# Nanobody mutations against the Obg OCT domain

The target is the OCT domain of the GTPase Obg from Staphylococcus epidermidis.

Target sequence: KHTPSADKFTISRDDDGAYVVSGNAIERMFKMTDFNSDPAVRRFARQMRSMGIDDALRERGCSNGDIVRILGGEFEFVE

Starting nanobody, numbered sequentially: QLQLVESGGGLVQPGGSLRLSCEASGFSVSNGLMGWYRQAPGKQRELVAYILTDDYTNYADSVKGRFTISRDNAKNTVYLQMNSLRPEDTAIYYCAKFRFYAYGDTPDYWGKGTPVTVSS

In silico complex, binder last:
């Protein structure tokens, strides 16, 4: 059976103040991304926005310069 | 404060092996996406291998089957075991903790590198 609700994500905080994003869909996309490819990394960032992750991060107080962490990879949040 | 110190590089004959070490301080390697890059003179930096916090690993096609990335959380250290070395593996090898900007910018936390020379 198809399970599109498995695309949900959660946001938590690490001890150093980073915003941790987890979930089956985002983690799978992270693993599939070729980090030697600038277009692939930009596509990954657009997918995070389309999933509503950027909006959820803003709602939790994430702002310019804060660190977002996915499977240990870190992104500096930029508005 | 955050530091990465690479060691284990050197001069080795083709077909030989080396194990590179990267000792981290200022953070736990169990919490970071850790990887190894290499850069040969006149070439772009190449991502060689990385390991995610759930121990998923990935390798460049040029090193698959020959190189193994691992980590020892107790020693806060990441390793790169390099077997069956070839002259084209000659490069400076850098340990890295990944940090990305949105829109594709990738500022990296890098060590100073450890040189590896595979003489033909």
């Amino acid at each position: 059976k198809h399970t599109p609700s498995a695309d949900k994500f959660t946001i938590s905080r690490d001890d150093d103040g980073a915003y941790v994003v987890s979930g089956n869909a985002i983690e799978r996309m992270f693993k599939m991304t070729d980090f030697n490819s600038d277009p692939a990394v930009r596509r990954f960032a657009r997918q995070m926005r389309s999933m509503g992750i950027d909006d959820a991060l803003r709602e939790r107080g994430c702002s310019n310069g804060d660190i977002v962490r996915i499977l240990g990879g870190e992104f500096e949040f930029v508005e | 404060q955050l530091q990465l110190v690479e060691s284990g590089g050197g001069l080795v004959q083709p077909g030989g092996s080396l194990r590179l070490s990267c000792e981290a301080s200022g953070f736990s390697v169990s919490n970071g996406l850790m990887g190894w890059y290499r850069q040969a003179p006149g070439k772009q930096r190449e991502l060689v291998a990385y390991i995610l916090t759930d121990d998923y690993t990935n390798y460049a096609d040029s090193v698959k089957g020959r190189f193994t990335i691992s980590r020892d959380n107790a020693k806060n250290t990441v390793y790169l075991q390099m077997n069956s070395l070839r002259p084209e593996d000659t490069a400076i090898y850098y340990c890295a903790k990944f940090r990305f900007y949105a829109y594709g910018d990738t500022p990296d936390y890098w060590g100073k590198g450890t040189p590896v020379t595979v003489s033909s």

All structures and binding changes here are computational predictions, not measurements.

## The CDR loops and the target's Leu71–Glu74 stretch

Candidate 1 is Leu33Ala/Tyr56Glu/Phe98Ile, and its predicted effect on binding is neutral. In CDR1, Ala33 keeps the backbone hydrogen bond to target Gly72 but cannot reach Phe30. In CDR2, Glu56 lies against target Lys31 as tyrosine did, while CDR3 position 98 stays peripheral. Binder Lys97 and Arg99 lose their salt bridges to target Glu74 without a net penalty. The starting sequence remains the reference.

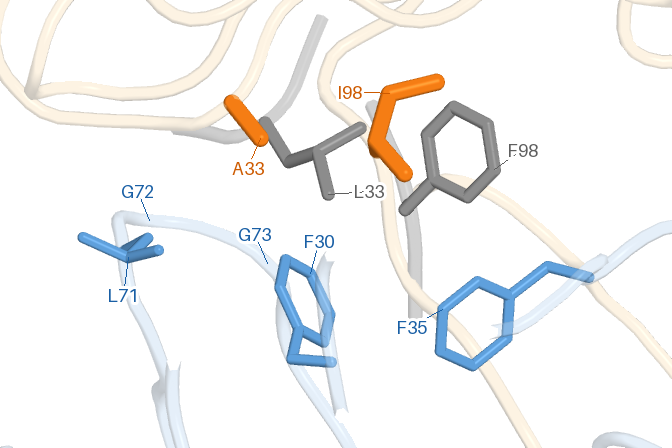
Leu33Ala/Phe98Ile near target Phe30, Phe35 and Gly72, with old side chains gray, new ones orange and target residues blue. Dashes in these pictures mark polar contacts in a single prediction; a bond that most other predictions lack is treated as absent in the text.

For candidate 2, Phe98Leu/Arg99Ser/Tyr103Arg, the model estimates no change in binding. Ser99 gives up arginine's contact with target Ile67 and its salt bridge to Glu74, while positions 98 and 103 only graze the target. New contacts elsewhere, including binder Tyr50 against target Phe35, may compensate.

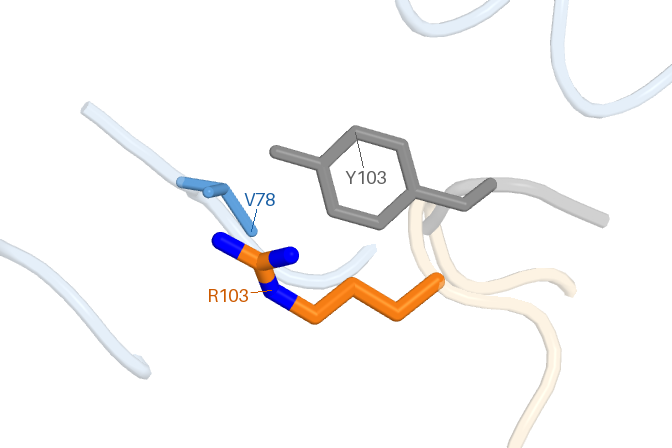
Tyr103Arg near target Val78, with the old binder overlaid on the new pose.

Candidate 3, Leu33Met/Thr53Ser/Asp55Gly, is classified by the model as strongly affinity-enhancing. Met33 retains leucine's contacts and also reaches target Phe35, plausibly because its long, flexible side chain adapts well to aromatic rings. Ser53 adds hydrogen bonds to the backbone of target Leu71 and Gly72. Position 55 has no stable contact before or after. The three contributions cannot be separated, and all carry forward into the new reference.

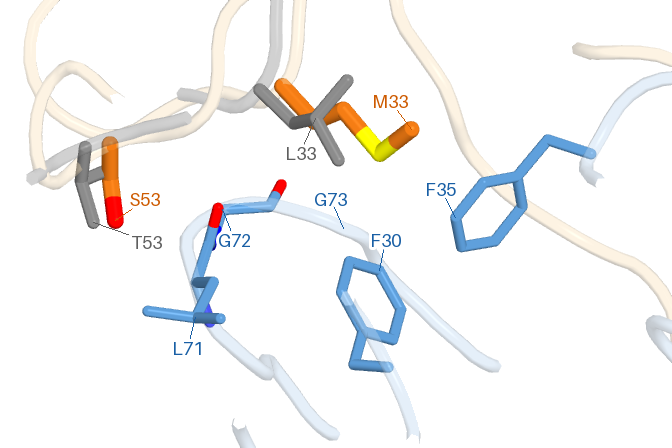
Leu33Met/Thr53Ser with target Phe30, Phe35, Leu71 and Gly72.

Candidate 4, containing Gly32Tyr/Ala102Thr/Tyr103Arg, is predicted to bind about as tightly as the reference. In CDR1, Tyr32 rests against target Arg69 and Glu74, which glycine could not reach. In CDR3, Thr102 stays marginal and position 103 loses a backbone hydrogen bond to target Arg42. Gains and losses may cancel, and nothing is kept.

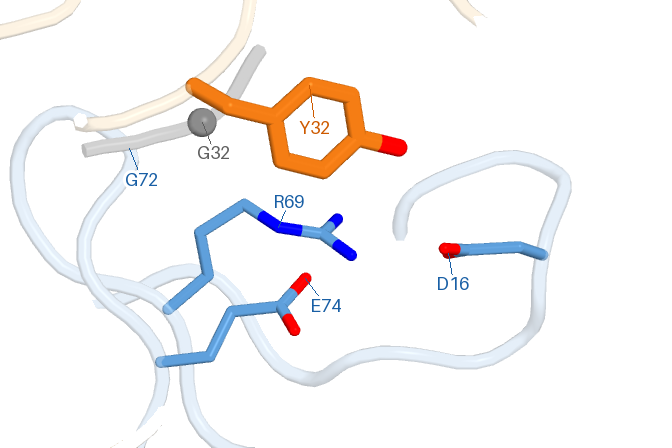
Gly32Tyr near target Asp16, Arg69 and Glu74.

With Gly32Tyr/Phe98Ile introduced in candidate 5, predicted affinity rises. Tyr32 lies against target Glu74, whereas Ile98 only skims the surface and loses the backbone hydrogen bond that Phe98 made to that residue. The added tyrosine surface is a plausible cause, but each mutation has also appeared in a neutral candidate, so neither earns sole credit. This becomes the reference.

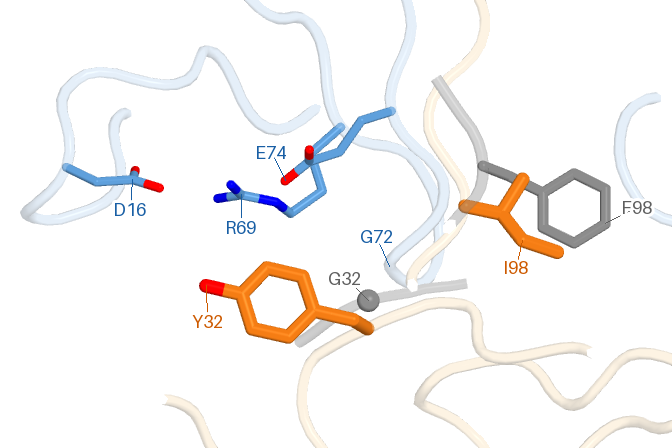
Gly32Tyr/Phe98Ile with target Arg69, Gly72 and Glu74.

## CDR3 and its neighbours along the target's strands

Candidate 6 is Met33Phe/Arg99Ser/Tyr103Arg, and the predicted outcome is no change in affinity. Phe33 covers target Phe30 and Phe35 much as methionine does. Ser99 loses target Ile67 and the Glu74 salt bridge, but binder Tyr101 now touches the former and hydrogen-bonds to the latter, perhaps standing in for arginine. Arg103 picks up target Glu76. The reference stays.

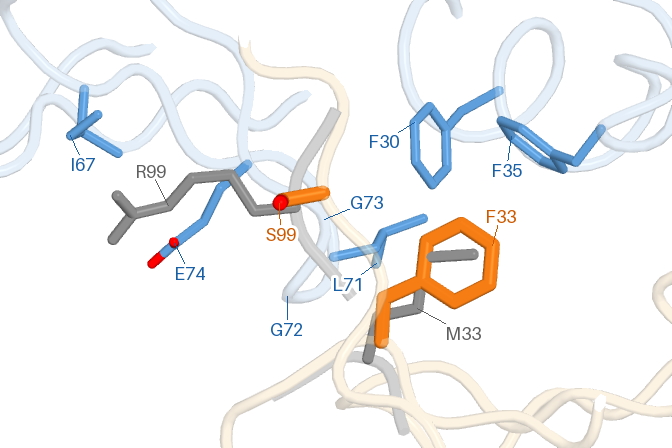
Met33Phe/Arg99Ser with target Phe30, Phe35, Ile67 and Glu74.

In candidate 7, the computed effect of Thr57Ile/Tyr101Thr/Ala102Thr on binding is favorable. Direct contacts do not explain it: position 57 has no lasting contact, Thr101 loses target Glu76, and Thr102 only brushes Val78, where alanine sat closely. Binder Ile98 does gain a backbone hydrogen bond to target Glu74, so the threonines, which favor extended backbones, may help CDR3 align with that strand. All three mutations enter the reference.

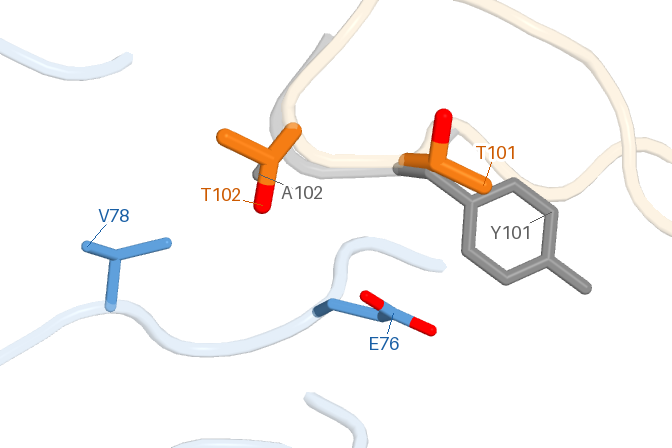
Tyr101Thr/Ala102Thr near target Glu76 and Val78.

For candidate 8, the model estimates that Asn31Asp/Tyr56Phe/Arg99Ser diminishes binding. Binder position 31 remains peripheral, and Phe56 still meets target Lys31. Ser99 again loses target Ile67 and the Glu74 salt bridge, and the backbone bond from binder Ile98 disappears. With Tyr101 no longer available to substitute, the binder may now depend more on Arg99.

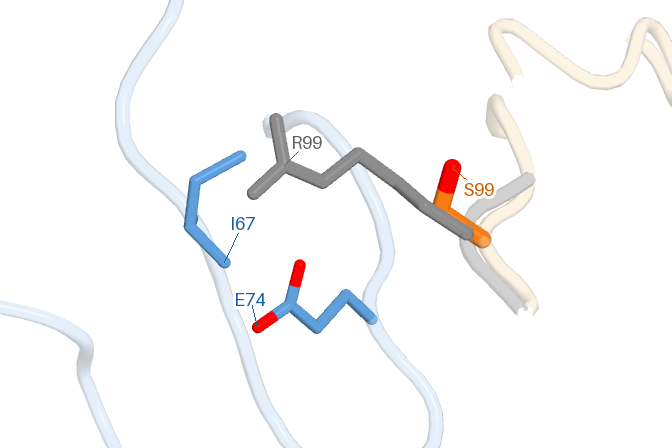
Arg99Ser beside target Ile67 and Glu74.

Candidate 9, Tyr32Gly/Arg99Ser/Thr102Arg, is predicted to be affinity-reducing. Gly32 gives up the ring's contacts with target Arg69 and Glu74. Ser99 replaces arginine's packing and salt bridge with a hydrogen bond to the target Glu74 backbone, and Arg102 reaches target Val78. Stripping side chains from around Glu74 probably outweighs those additions.

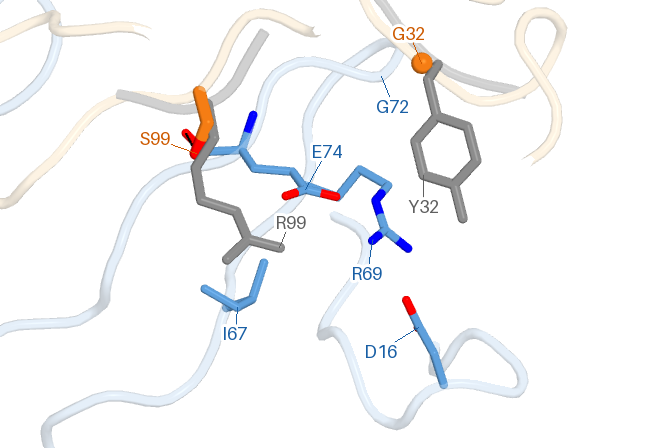
Tyr32Gly/Arg99Ser with target Ile67, Arg69 and Glu74.

## CDR1 and CDR2 around target Arg69–Gly72

Candidate 10, containing Ser28Ala/Ser53Thr/Ile57Thr, is modelled as binding with unchanged tightness. Positions 28 and 57 make no persistent target contact. Thr53 keeps the hydrogen bonds to target Leu71 but loses the one to Gly72, and binder Met33 slips off target Phe35. Reversing two earlier mutations without a net cost suggests that neither Ser53 nor Ile57 is essential. Candidate 7 remains the reference.

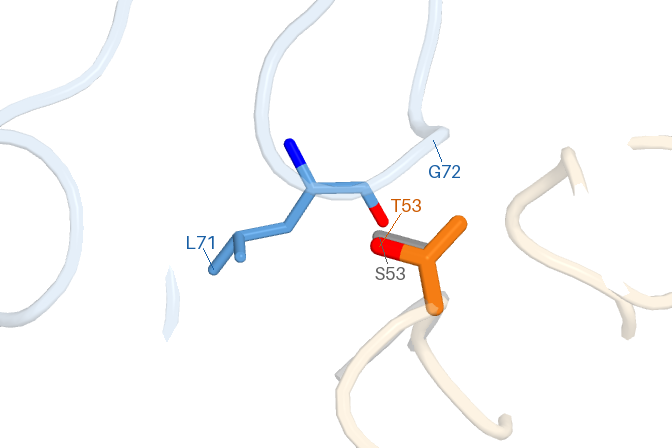
Ser53Thr beside target Leu71 and Gly72.

With Asn31Glu/Tyr32Ala/Tyr103Arg introduced in candidate 11, computed affinity falls. Binder Glu31 stays at the margin, and Ala32 is too short to reach target Arg69 and Glu74. Arg103 gains contact with target Val78 and a hydrogen bond to the Glu79 backbone, apparently too little to compensate. As in candidate 9, losing the Tyr32 ring is a likely contributor.

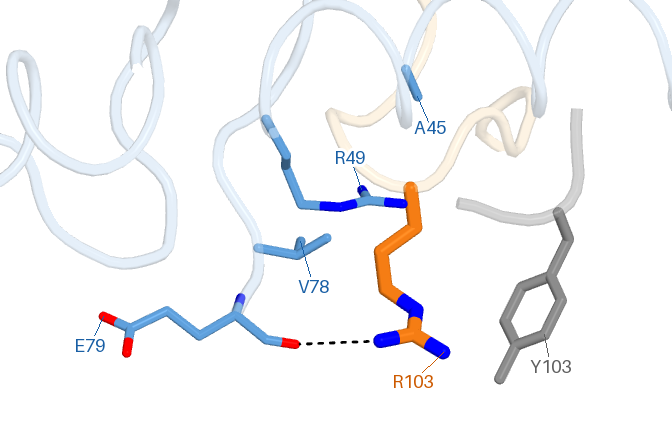
Tyr103Arg near target Arg49, Val78 and Glu79, with the old binder overlaid on the new pose.

## The target's Phe30, Phe35 and Phe75 surface

Candidate 12 is Asp54Trp/Tyr56Asp/Phe100Val, and the predicted outcome is a loss of affinity. Trp54 spreads over target Phe30, Lys31 and Leu71 but forfeits aspartate's salt bridge to Lys31, and Asp56 loses touch with that lysine. Val100 keeps its backbone bonds and target Phe75, but trades Phe35 for Val41. The pose also shifts, making the loss hard to assign.

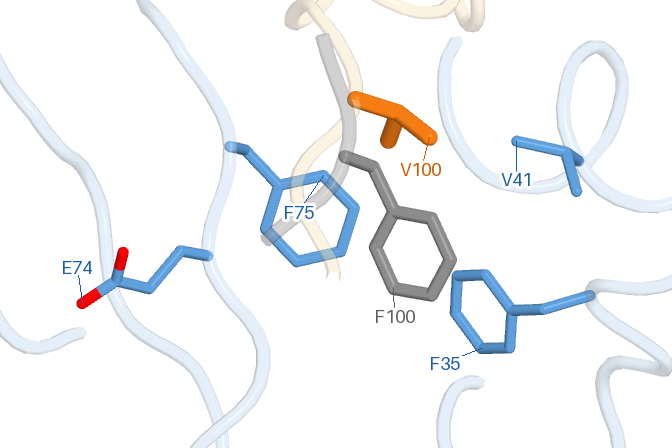
Phe100Val among target Phe35, Val41 and Phe75.

In candidate 13, the modelled effect of Tyr56Gln/Arg99Leu/Phe100Trp on binding is detrimental. Gln56 leaves target Lys31, and Leu99 lies along the target strand but cannot form a salt bridge. Trp100 keeps the aromatic contacts yet loses its backbone bond to target Glu74. The binder shifts, breaking the bond between its Met33 and target Gly72. Extra hydrophobic contact seems a poor exchange for these polar interactions.

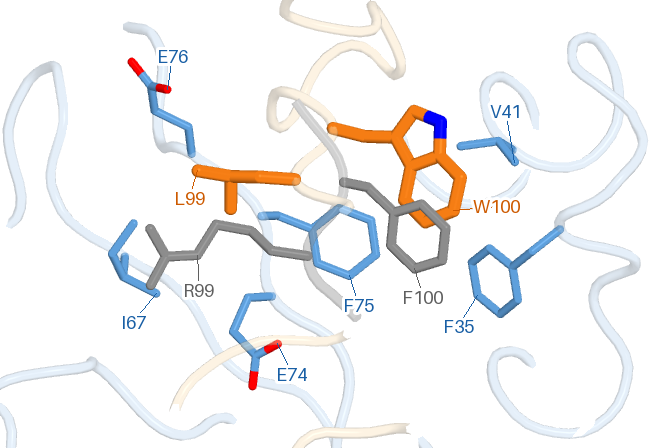
Arg99Leu/Phe100Trp with target Phe35, Ile67, Glu74 and Phe75.

For candidate 14, the model estimates that Met33Gln/Ser53Phe/Thr102Phe sharply diminishes binding. The complex cannot be placed reliably, so there are no new contacts to interpret. Judging from the reference, glutamine may be too polar for target Phe30 and Phe35, and Phe53 may crowd the target backbone at Leu71 and Gly72.

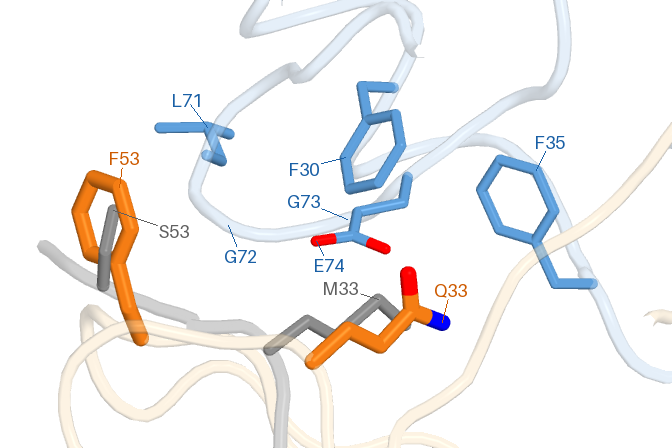
Met33Gln/Ser53Phe with target Phe30, Phe35, Leu71 and Gly72.

Candidate 15, Tyr56Phe/Arg99Ser/Phe100His, is predicted to be strongly affinity-reducing. Phe56 stays on target Lys31, and Ser99 loses target Ile67 and the salt bridge, as in candidate 8. His100 retains all of phenylalanine's partners, so contacts alone do not explain the larger drop. A polar imidazole may be costly to bury against target Phe35 and Phe75.

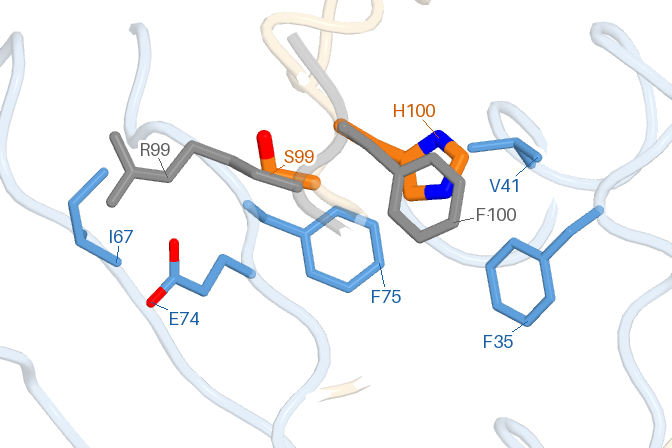
Arg99Ser/Phe100His with target Phe35, Ile67, Glu74 and Phe75.

Candidate 16, containing Met33Phe/Tyr56Phe/Arg99Ser, is expected to bind much more loosely. Phe33 still meets target Phe30 and Phe35, and Phe56 still meets target Lys31. Arginine's salt bridge and the binder Ile98 backbone bond, both to target Glu74, are gone. Met33Phe/Arg99Ser was tolerated in candidate 6, where Tyr101 was present, so a rigid ring at 33 may be harder to accommodate once CDR3 is weakened.

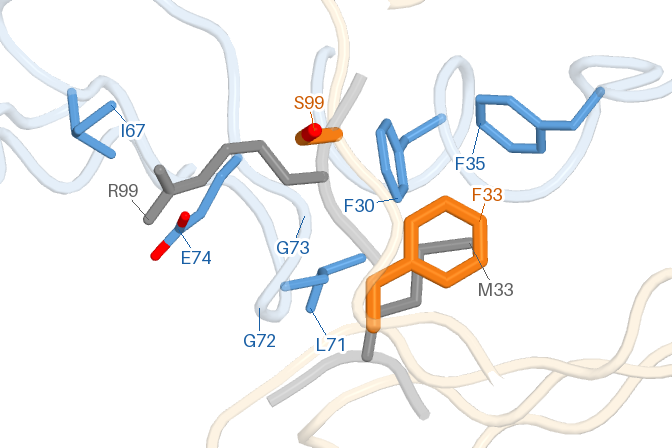
Met33Phe/Arg99Ser near target Phe30, Phe35, Gly72 and Glu74.

## The whole interface

The best design is candidate 7, carrying Gly32Tyr/Leu33Met/Thr53Ser/Asp55Gly/Thr57Ile/Phe98Ile/Tyr101Thr/Ala102Thr. Its interface is modelled with confidence, and its predicted binding is far better than that of the starting nanobody.

Final sequence: QLQLVESGGGLVQPGGSLRLSCEASGFSVSNYMMGWYRQAPGKQRELVAYILSDGYINYADSVKGRFTISRDNAKNTVYLQMNSLRPEDTAIYYCAKIRFTTYGDTPDYWGKGTPVTVSS

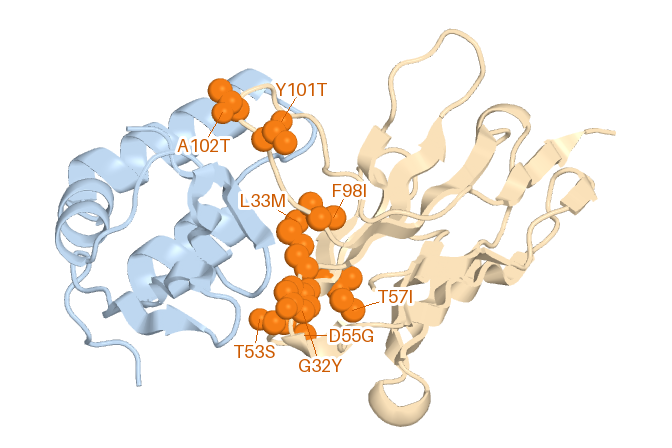
The final complex, with the target pale blue, the binder pale orange and side chains that differ from the start as orange spheres.

The predictions favor a binder that pairs with the target's backbone while covering its aromatic surface. Binder positions 53, 33, 98 and 100 make backbone hydrogen bonds along target Leu71 to Glu76. A flexible hydrophobic residue at 33, such as methionine, suits target Phe30 and Phe35, and phenylalanine at 100 suits target Phe35 and Phe75. Binder Tyr50 and Leu52 extend this cover, though neither is varied here.

Around that core, the predictions favor tyrosine at 32 against target Arg69 and Glu74, and arginine at 99 to span target Ile67 and pair with Glu74, especially once binder Tyr101 is gone. Position 53 accepts either small hydroxyl residue, serine or threonine. Binder Asp54 and Tyr56 hold target Lys31, although their individual value is not isolated.

The changes to avoid, all inferred from combined mutations, are polar residues at 33 or 100, a smaller or larger replacement for Phe100, bulk at 53, and shortening Tyr32 or Arg99 in the final design. Extra contacts from arginine at 102 or 103 bring no predicted gain in any combination tried.